# Fitting a nanobody to an IS66 Orf2-like protein

How do you cover a greasy patch of protein without stranding the polar groups around it? Our target, the IS66 Orf2-like protein from Succinivibrio, mixes hydrocarbon side chains with exposed backbone and charges of both signs. A binder that pushes water off this surface must make up for the hydrogen bonds that the water provides.

All the structures and binding effects here are computed, not measured.

Here is the target: MKIDFSQGRITLVIVPFDLRFGYYRLAQISAELLHIDINKGQDYVVFISKKRSIAKIIYSDSKGNLLITRKLHQNKFQLLLARANGPAAEPLTVKELESYLDGEPLEIKRTSVLKG

And here is our starting nanobody: QVQLVESGGGLVQAGGSLRLSCAASGRTSSITLMAWFRRAPGKEREFVAAILVSRGREYYTDSVKGRFTISRDHAKNTVSLQMNSLRPEDTAVYYCAAIESSRLTRRFSQSWGQGTRVTVSA

A model of the two together, with the target as the first chain:
């Protein structure tokens, strides 16, 4: 199995949650918070833990439901709440998601030309 | 589009209690979540507590579980944070936040209040 993030829209939820939840509960939060029906297979939804050391990604493909857990060894995922009065969730490109999952900031002015 | 006003901050001794309140006004019909965050001197804002509007589910950071209670007035777009057994490390500016979501436009936005200061003396 390969995970291909280009197969769906990518939405990063800015508010951290208690990520002891599994797929089903996170799918419910996606529906209640964002009005996203994960079961349509069109969306990756990304949550971060309150300690910002764990990201969980939910997606439903034609064969089943995915819960992807990414735990950083040392760094913390960026908390995007530094933006005043802006998006509550960010649409991300695949490259932006991959950089974010490596613990890199999402700000354009901090973009590295060689991180891929 | 949504305006948030916090109140209830102040100075309190360790072990004491405070109740924060946040009133939402303006175009509030799309609010799906209300939350409290805090920023201690020299630190980044951190999540404290949230409540989902649809079912009233509550979420807390570990350090405040059992001591803080978030609640929402169902007749108003007002959220409160009851803070008991306060500790010096709870000293921070507390910010109210609201998330709006629109099914029709698939737009998600956040609004923030200006904050209310809580100081817990040893």
């Amino acid at each position: 199995m390969k995970i291909d993030f280009s197969q769906g829209r990518i939405t990063l939820v800015i508010v951290p949650f208690d990520l002891r939840f599994g797929y089903y509960r996170l799918a419910q939060i996606s529906a209640e918070l964002l009005h996203i029906d994960i079961n349509k297979g069109q969306d990756y939804v990304v949550f971060i833990s309150k300690k910002r050391s764990i990201a969980k990604i939910i997606y439903s493909d034609s064969k089943g439901n995915l819960l992807i857990t990414r735990k950083l060894h040392q760094n913390k995922f960026q908390l995007l709440l530094a933006r005043a009065n802006g998006p509550a969730a960010e649409p991300l490109t695949v490259k932006e998601l991959e950089s974010y999952l490596d613990g890199e900031p999402l700000e354009i002015k901090r973009t590295s030309v060689l991180k891929g | 589009q949504v305006q948030l006003v916090e109140s209830g901050g102040g100075l309190v001794q360790a072990g004491g209690s405070l109740r924060l309140s946040c009133a939402a006004s303006g175009r509030t019909s799309s609010i799906t979540l209300m939350a409290w965050f805090r920023r201690a001197p020299g630190k980044e804002r951190e999540f404290v507590a949230a409540i989902l509007v649809s079912r009233g589910r509550e979420y807390y950071t570990d350090s405040v579980k059992g001591r803080f209670t978030i609640s929402r007035d169902h007749a108003k777009n007002t959220v409160s944070l009851q803070m008991n057994s306060l500790r010096p490390e709870d000293t921070a500016v507390y910010y109210c936040a609201a998330i709006e979501s629109s099914r029709l436009t698939r737009r998600f936005s956040q609004s923030w209040g200006q904050g209310t200061r809580v100081t817990v003396s040893a």

Numbering runs sequentially along each chain, with no antibody scheme. Each round makes its swaps in the current lead, the best nanobody so far.

## Round 1

We begin in CDR2 with Arg55→Leu and Tyr59→Phe, and predicted binding is about the same. Leu55 rests against target Glu32, where arginine forms a salt bridge. Phe59 keeps tyrosine's contacts with target Phe17, Phe21 and Ile29, suggesting that the ring does the packing. We keep the starting design.

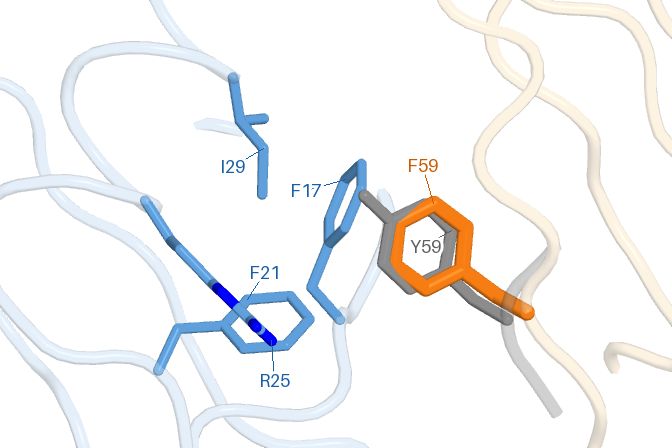
Tyr59→Phe, with the old side chain gray, the new one orange, and target Phe17, Phe21, Arg25 and Ile29 blue. Throughout, dashed lines are the polar contacts of just the one model drawn; the text goes by what most predictions agree on, which may be fewer bonds.

## Round 2

With Thr32→Glu in CDR1, the nanobody is predicted to bind more weakly. Threonine touches target Leu33 and hydrogen-bonds to its backbone. A longer, charged side chain probably suits that spot poorly, but the variant has no reliable pose to check.

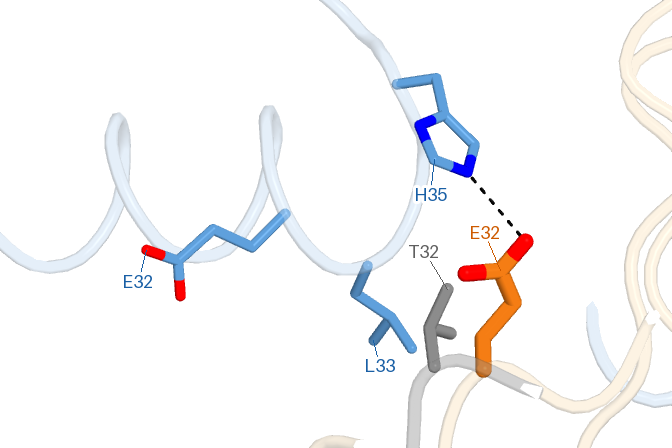
Thr32→Glu beside target Glu32, Leu33 and His35.

## Round 3

Pair Arg55→His with Ser109→Phe in CDR3, and predicted binding is far weaker. In the current lead, Arg55 pairs with target Glu32, while Ser109 only grazes the target's Gly86–Ala88 loop. The variant cannot be placed with confidence, so contacts do not explain the loss.

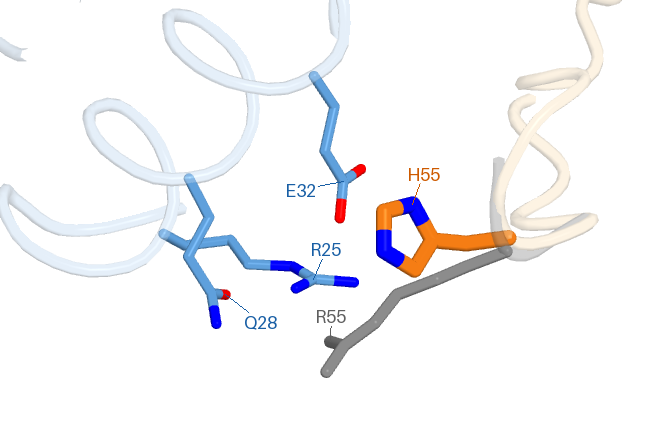
Arg55→His, overlaid on the earlier design's pose, near target Arg25, Gln28 and Glu32.

## Round 4

Thr32→Phe with Arg106→Trp is predicted to bind far more weakly. Arg106, in CDR3, lies against target Arg9 and Ile36 and forms a salt bridge with Asp43. Tryptophan lacks that charge, and phenylalanine lacks threonine's hydroxyl. Either could matter, and no dependable pose emerges.

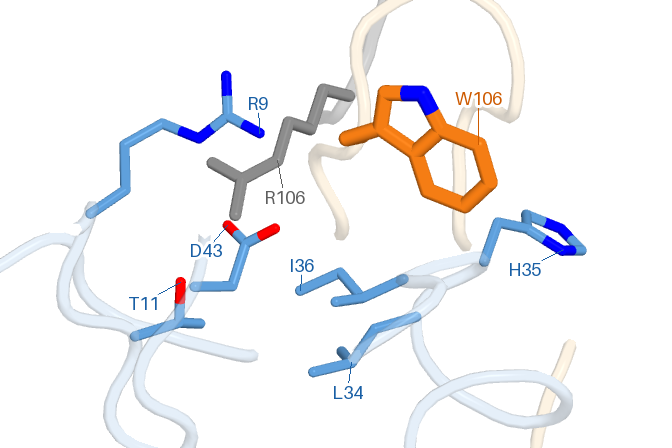
Arg106→Trp, overlaid on the earlier design's pose, near target Arg9, Ile36 and Asp43.

## Round 5

Gln110→Ser, in CDR3, leaves predicted binding essentially unchanged. Serine gives up glutamine's packing along target Gly86, Pro87 and Ala88, but keeps the backbone-to-backbone hydrogen bond with Gly86 and bonds to it through its side chain too. Perhaps these effects balance. The current lead stands.

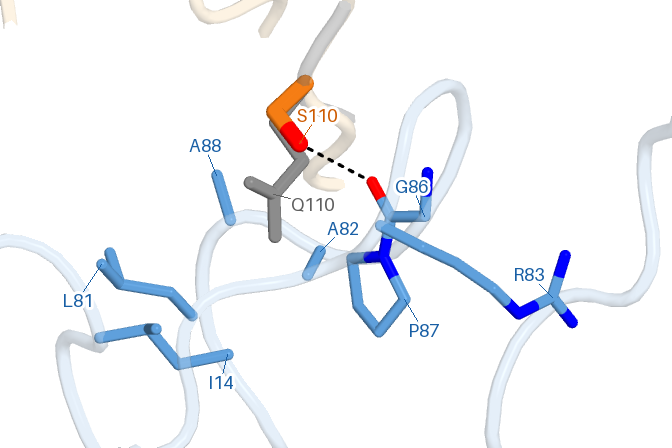
Gln110→Ser beside target Gly86, Pro87 and Ala88.

## Round 6

Now Thr32→Phe comes with Arg106→Val, and the design is expected to bind far more weakly. Valine cannot replace the salt bridge to target Asp43, and phenylalanine may crowd target Leu33. With the pose uncertain and neither swap tested alone, we cannot divide the blame.

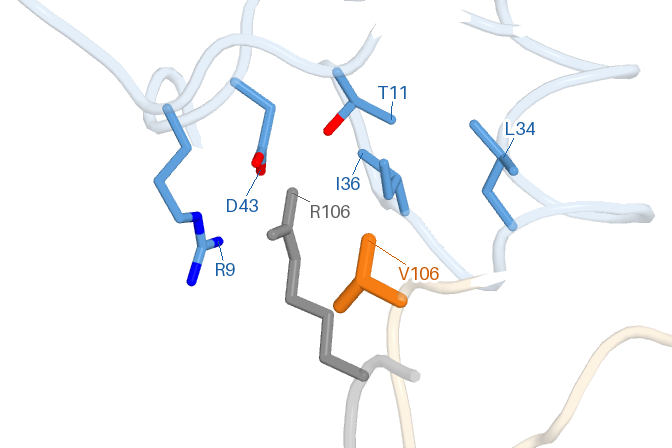
Arg106→Val near target Arg9, Ile36 and Asp43.

## Round 7

A single CDR3 swap, Ile99→Phe, is predicted to make the nanobody bind far more tightly. Isoleucine touches target Val15, Leu33 and Ala88, whereas the ring reaches Ile14. Elsewhere, binder Arg45 and Gln110 gain hydrogen bonds to the target backbone at Ala82 and Leu80, respectively. The larger hydrophobic group may seat the whole interface better. This becomes the current lead.

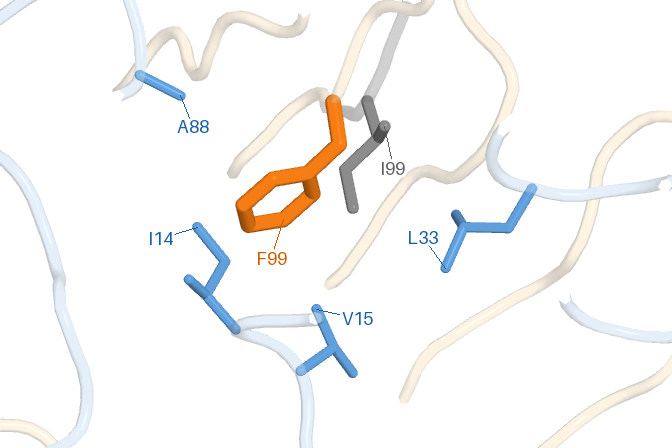
Ile99→Phe among target Ile14, Val15, Leu33 and Ala88.

## Round 8

Arg57→His in CDR2, together with Phe99→Leu, weakens predicted binding greatly. His57 loses arginine's hydrogen bond to target Gln28. Leu99 touches target Leu33 and Ala88 instead of Ile14, and the new bonds from binder Arg45 and Gln110 disappear. This resembles the isoleucine arrangement, suggesting that greasiness alone is not enough at position 99.

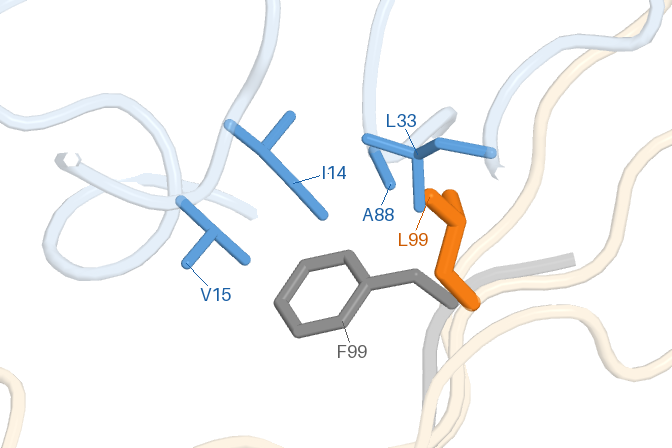
Phe99→Leu among target Ile14, Val15, Leu33 and Ala88.

## Round 9

Reverse a charge with Arg106→Glu, and the nanobody is predicted to bind far more weakly. Glutamate turns a like-charge encounter with target Arg9 into a salt bridge, but forfeits the bridge to target Asp43. Binder Phe99 also loses its contact with target Ile14. Relieving one repulsion apparently costs more than it returns.

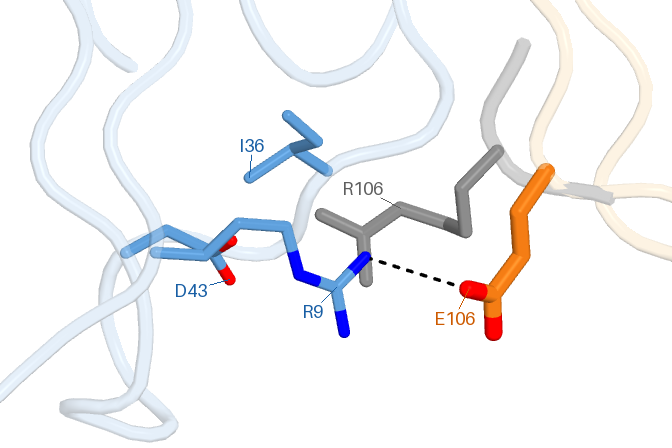
Arg106→Glu with target Arg9, Ile36 and Asp43.

## Round 10

Arg55→Tyr and Arg106→Lys give much weaker modelled binding. Tyrosine merely leans on target Glu32, and lysine keeps a backbone hydrogen bond to target Arg9 but no longer pairs with Asp43. Both salt bridges are gone. Positive charge alone may not reproduce the reach and shape of arginine at 106.

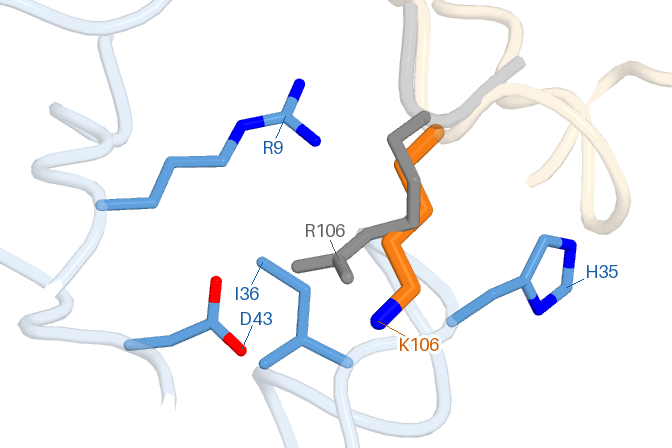
Arg106→Lys with target Arg9, His35, Ile36 and Asp43.

## Round 11

With Arg57→Thr and the CDR3 swap Phe108→Tyr, the design is predicted to bind more tightly. Tyrosine keeps the ring against target Thr11 and Leu34 and adds a hydrogen bond to the Leu34 backbone. Thr57 makes no steady contact, but removes a positive charge near target Arg25. Either could help, and both go into the current lead.

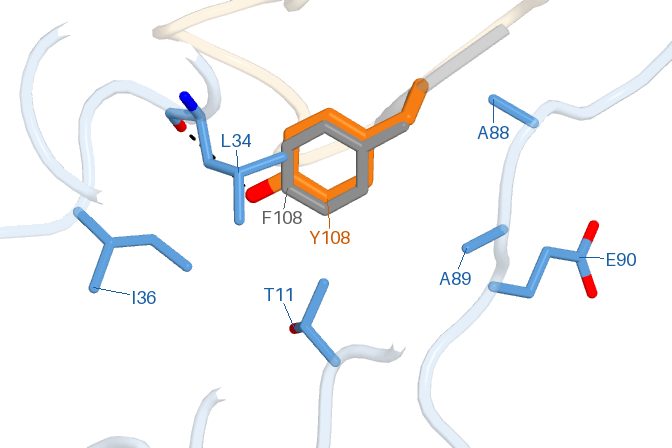
Phe108→Tyr among target Thr11, Leu34 and Ala88.

## Round 12

Predicted binding falls sharply with Phe99→Val and Ser111→Thr, both in CDR3. Valine, like leucine, touches target Leu33 and Ala88 and misses Ile14. Thr111 replaces a hydrogen bond to target Asn85 with simple packing. The result fits a preference for a ring at 99, though it does not isolate one.

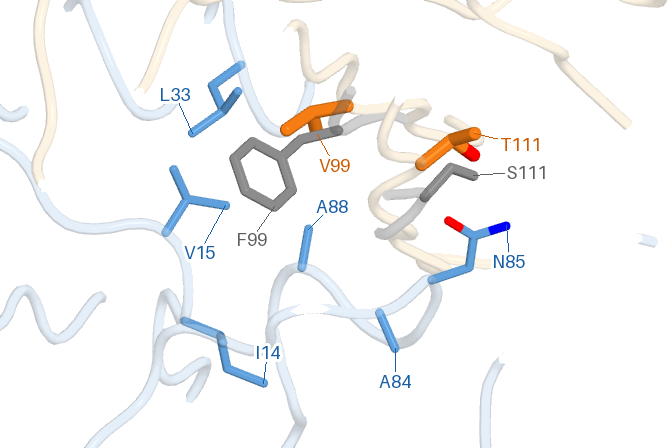
Phe99→Val and Ser111→Thr with target Ile14, Leu33, Asn85 and Ala88.

## Round 13

Next come Tyr59→Thr and Tyr108→Arg, a combination predicted to bind far more weakly. Thr59 hydrogen-bonds to the backbone of target Pro16 but loses Phe21. Arg108 still bonds to the backbone of target Leu34, yet loses the ring's packing and the backbone bond to Ala88. The pose shifts, suggesting that polar contacts substitute poorly for these rings.

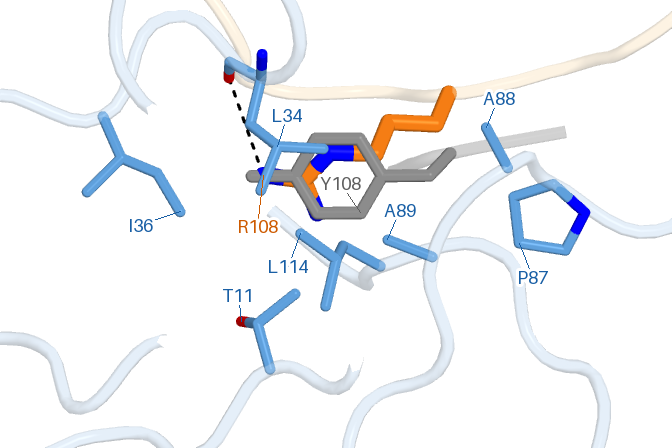
Tyr108→Arg near target Thr11, Leu34 and Ala88.

## Round 14

The neighboring swaps Arg107→Ser and Tyr108→Val leave computed binding far weaker. Position 107 has little contact before or after. Valine packs against target Leu33, Leu34 and Ala88, but has no hydroxyl to offer the Leu34 backbone. The nanobody shifts, and its CDR1 loses its hold on target Leu33.

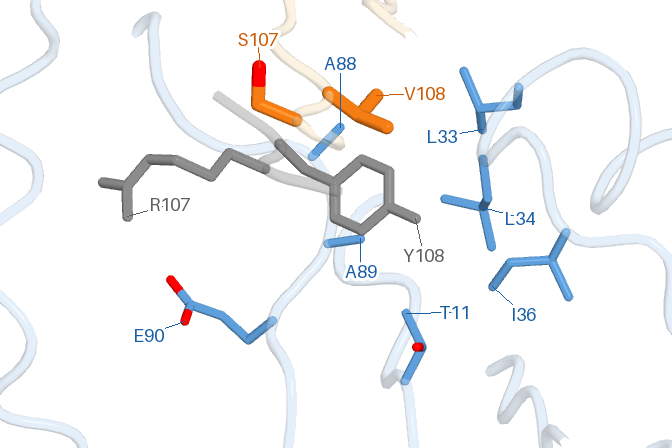
Tyr108→Val and Arg107→Ser with target Leu33, Leu34, Ala88 and Glu90.

## Round 15

Leu33→Trp in the binder's CDR1, plus Tyr108→Leu, is predicted to bind far more weakly. In the current lead, binder Leu33 nestles against target Val15 and Leu33. Tryptophan may be too bulky there, while Leu108 lacks both ring and hydroxyl. Without a trustworthy pose, these remain guesses.

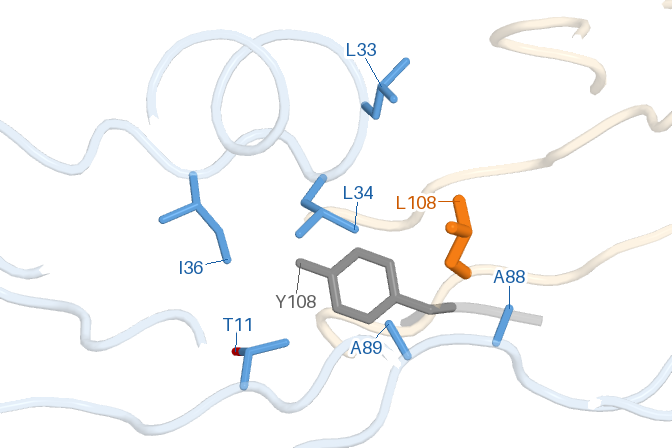
Tyr108→Leu near target Thr11, Leu34 and Ala88.

## Round 16

Leu52→Thr in CDR2 and Tyr108→Asn bring a large drop in predicted binding. Thr52 keeps contact with target Leu33 and adds a hydrogen bond to Glu32. Asn108, however, only brushes the target surface that tyrosine covers, which makes it the likelier cause.

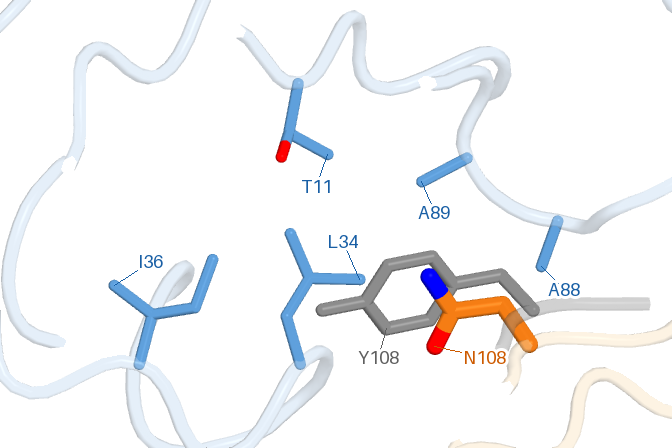
Tyr108→Asn near target Thr11, Leu34 and Ala88.

## Round 17

With Glu58→Thr in CDR2 and Gln110→Leu, the nanobody is predicted to bind more tightly. Leucine gives up glutamine's side-chain hydrogen bonds, keeps the backbone bond to target Gly86, and settles against Val15 and Ala88. Hydrocarbon plausibly suits those neighbors. Position 58 has no steady contact in either form, although losing its charge could contribute. We keep both swaps.

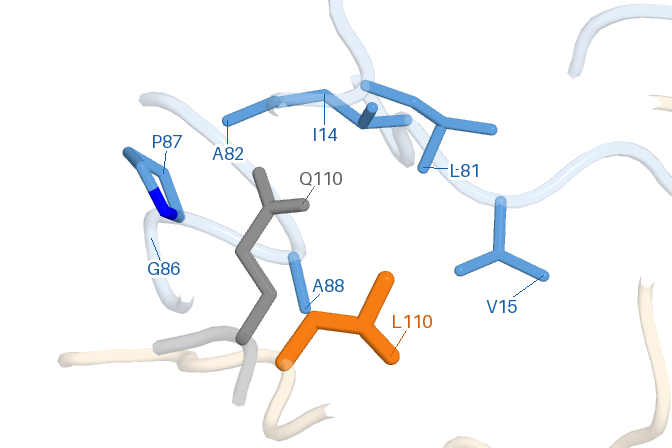
Gln110→Leu among target Val15, Gly86 and Ala88.

## What this target wants

The best design carries Arg57→Thr, Glu58→Thr, Ile99→Phe, Phe108→Tyr and Gln110→Leu. It is predicted to bind far more tightly than the start, with a confidently modelled interface.

Its sequence is: QVQLVESGGGLVQAGGSLRLSCAASGRTSSITLMAWFRRAPGKEREFVAAILVSRGTTYYTDSVKGRFTISRDHAKNTVSLQMNSLRPEDTAVYYCAAFESSRLTRRYSLSWGQGTRVTVSA

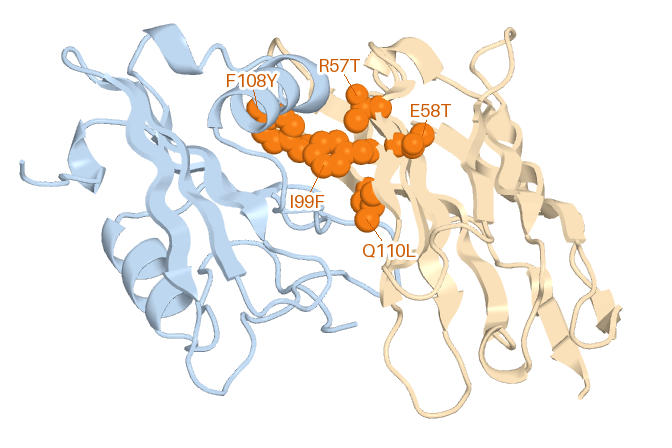
The final complex, with the target pale blue, the binder pale orange and the changed side chains as orange spheres.

The predictions favor a hydrophobic CDR3 that also bonds to the target's backbone. The clearest preference is phenylalanine at binder position 99, which in the final model covers target Val15, Leu33, Leu34 and Ala88. Paired swaps support tyrosine at 108, offering a ring and a hydroxyl to target Leu34, and leucine at 110, beside target Val15.

Around that core, the predictions favor keeping the binder's small, polar Thr32 against target Leu33 and its Arg106 paired with target Asp43, probably along with a ring at 59 near target Phe17. The binder's framework adds packing through Phe37, Phe47 and Trp112 and salt bridges through Glu44 and Asp62, though no round tests these.

They argue against glutamate at 32 or 106 and, less directly, against smaller aliphatic side chains at 99, nonaromatic ones at 108, and bulky rings at binder positions 32 and 33.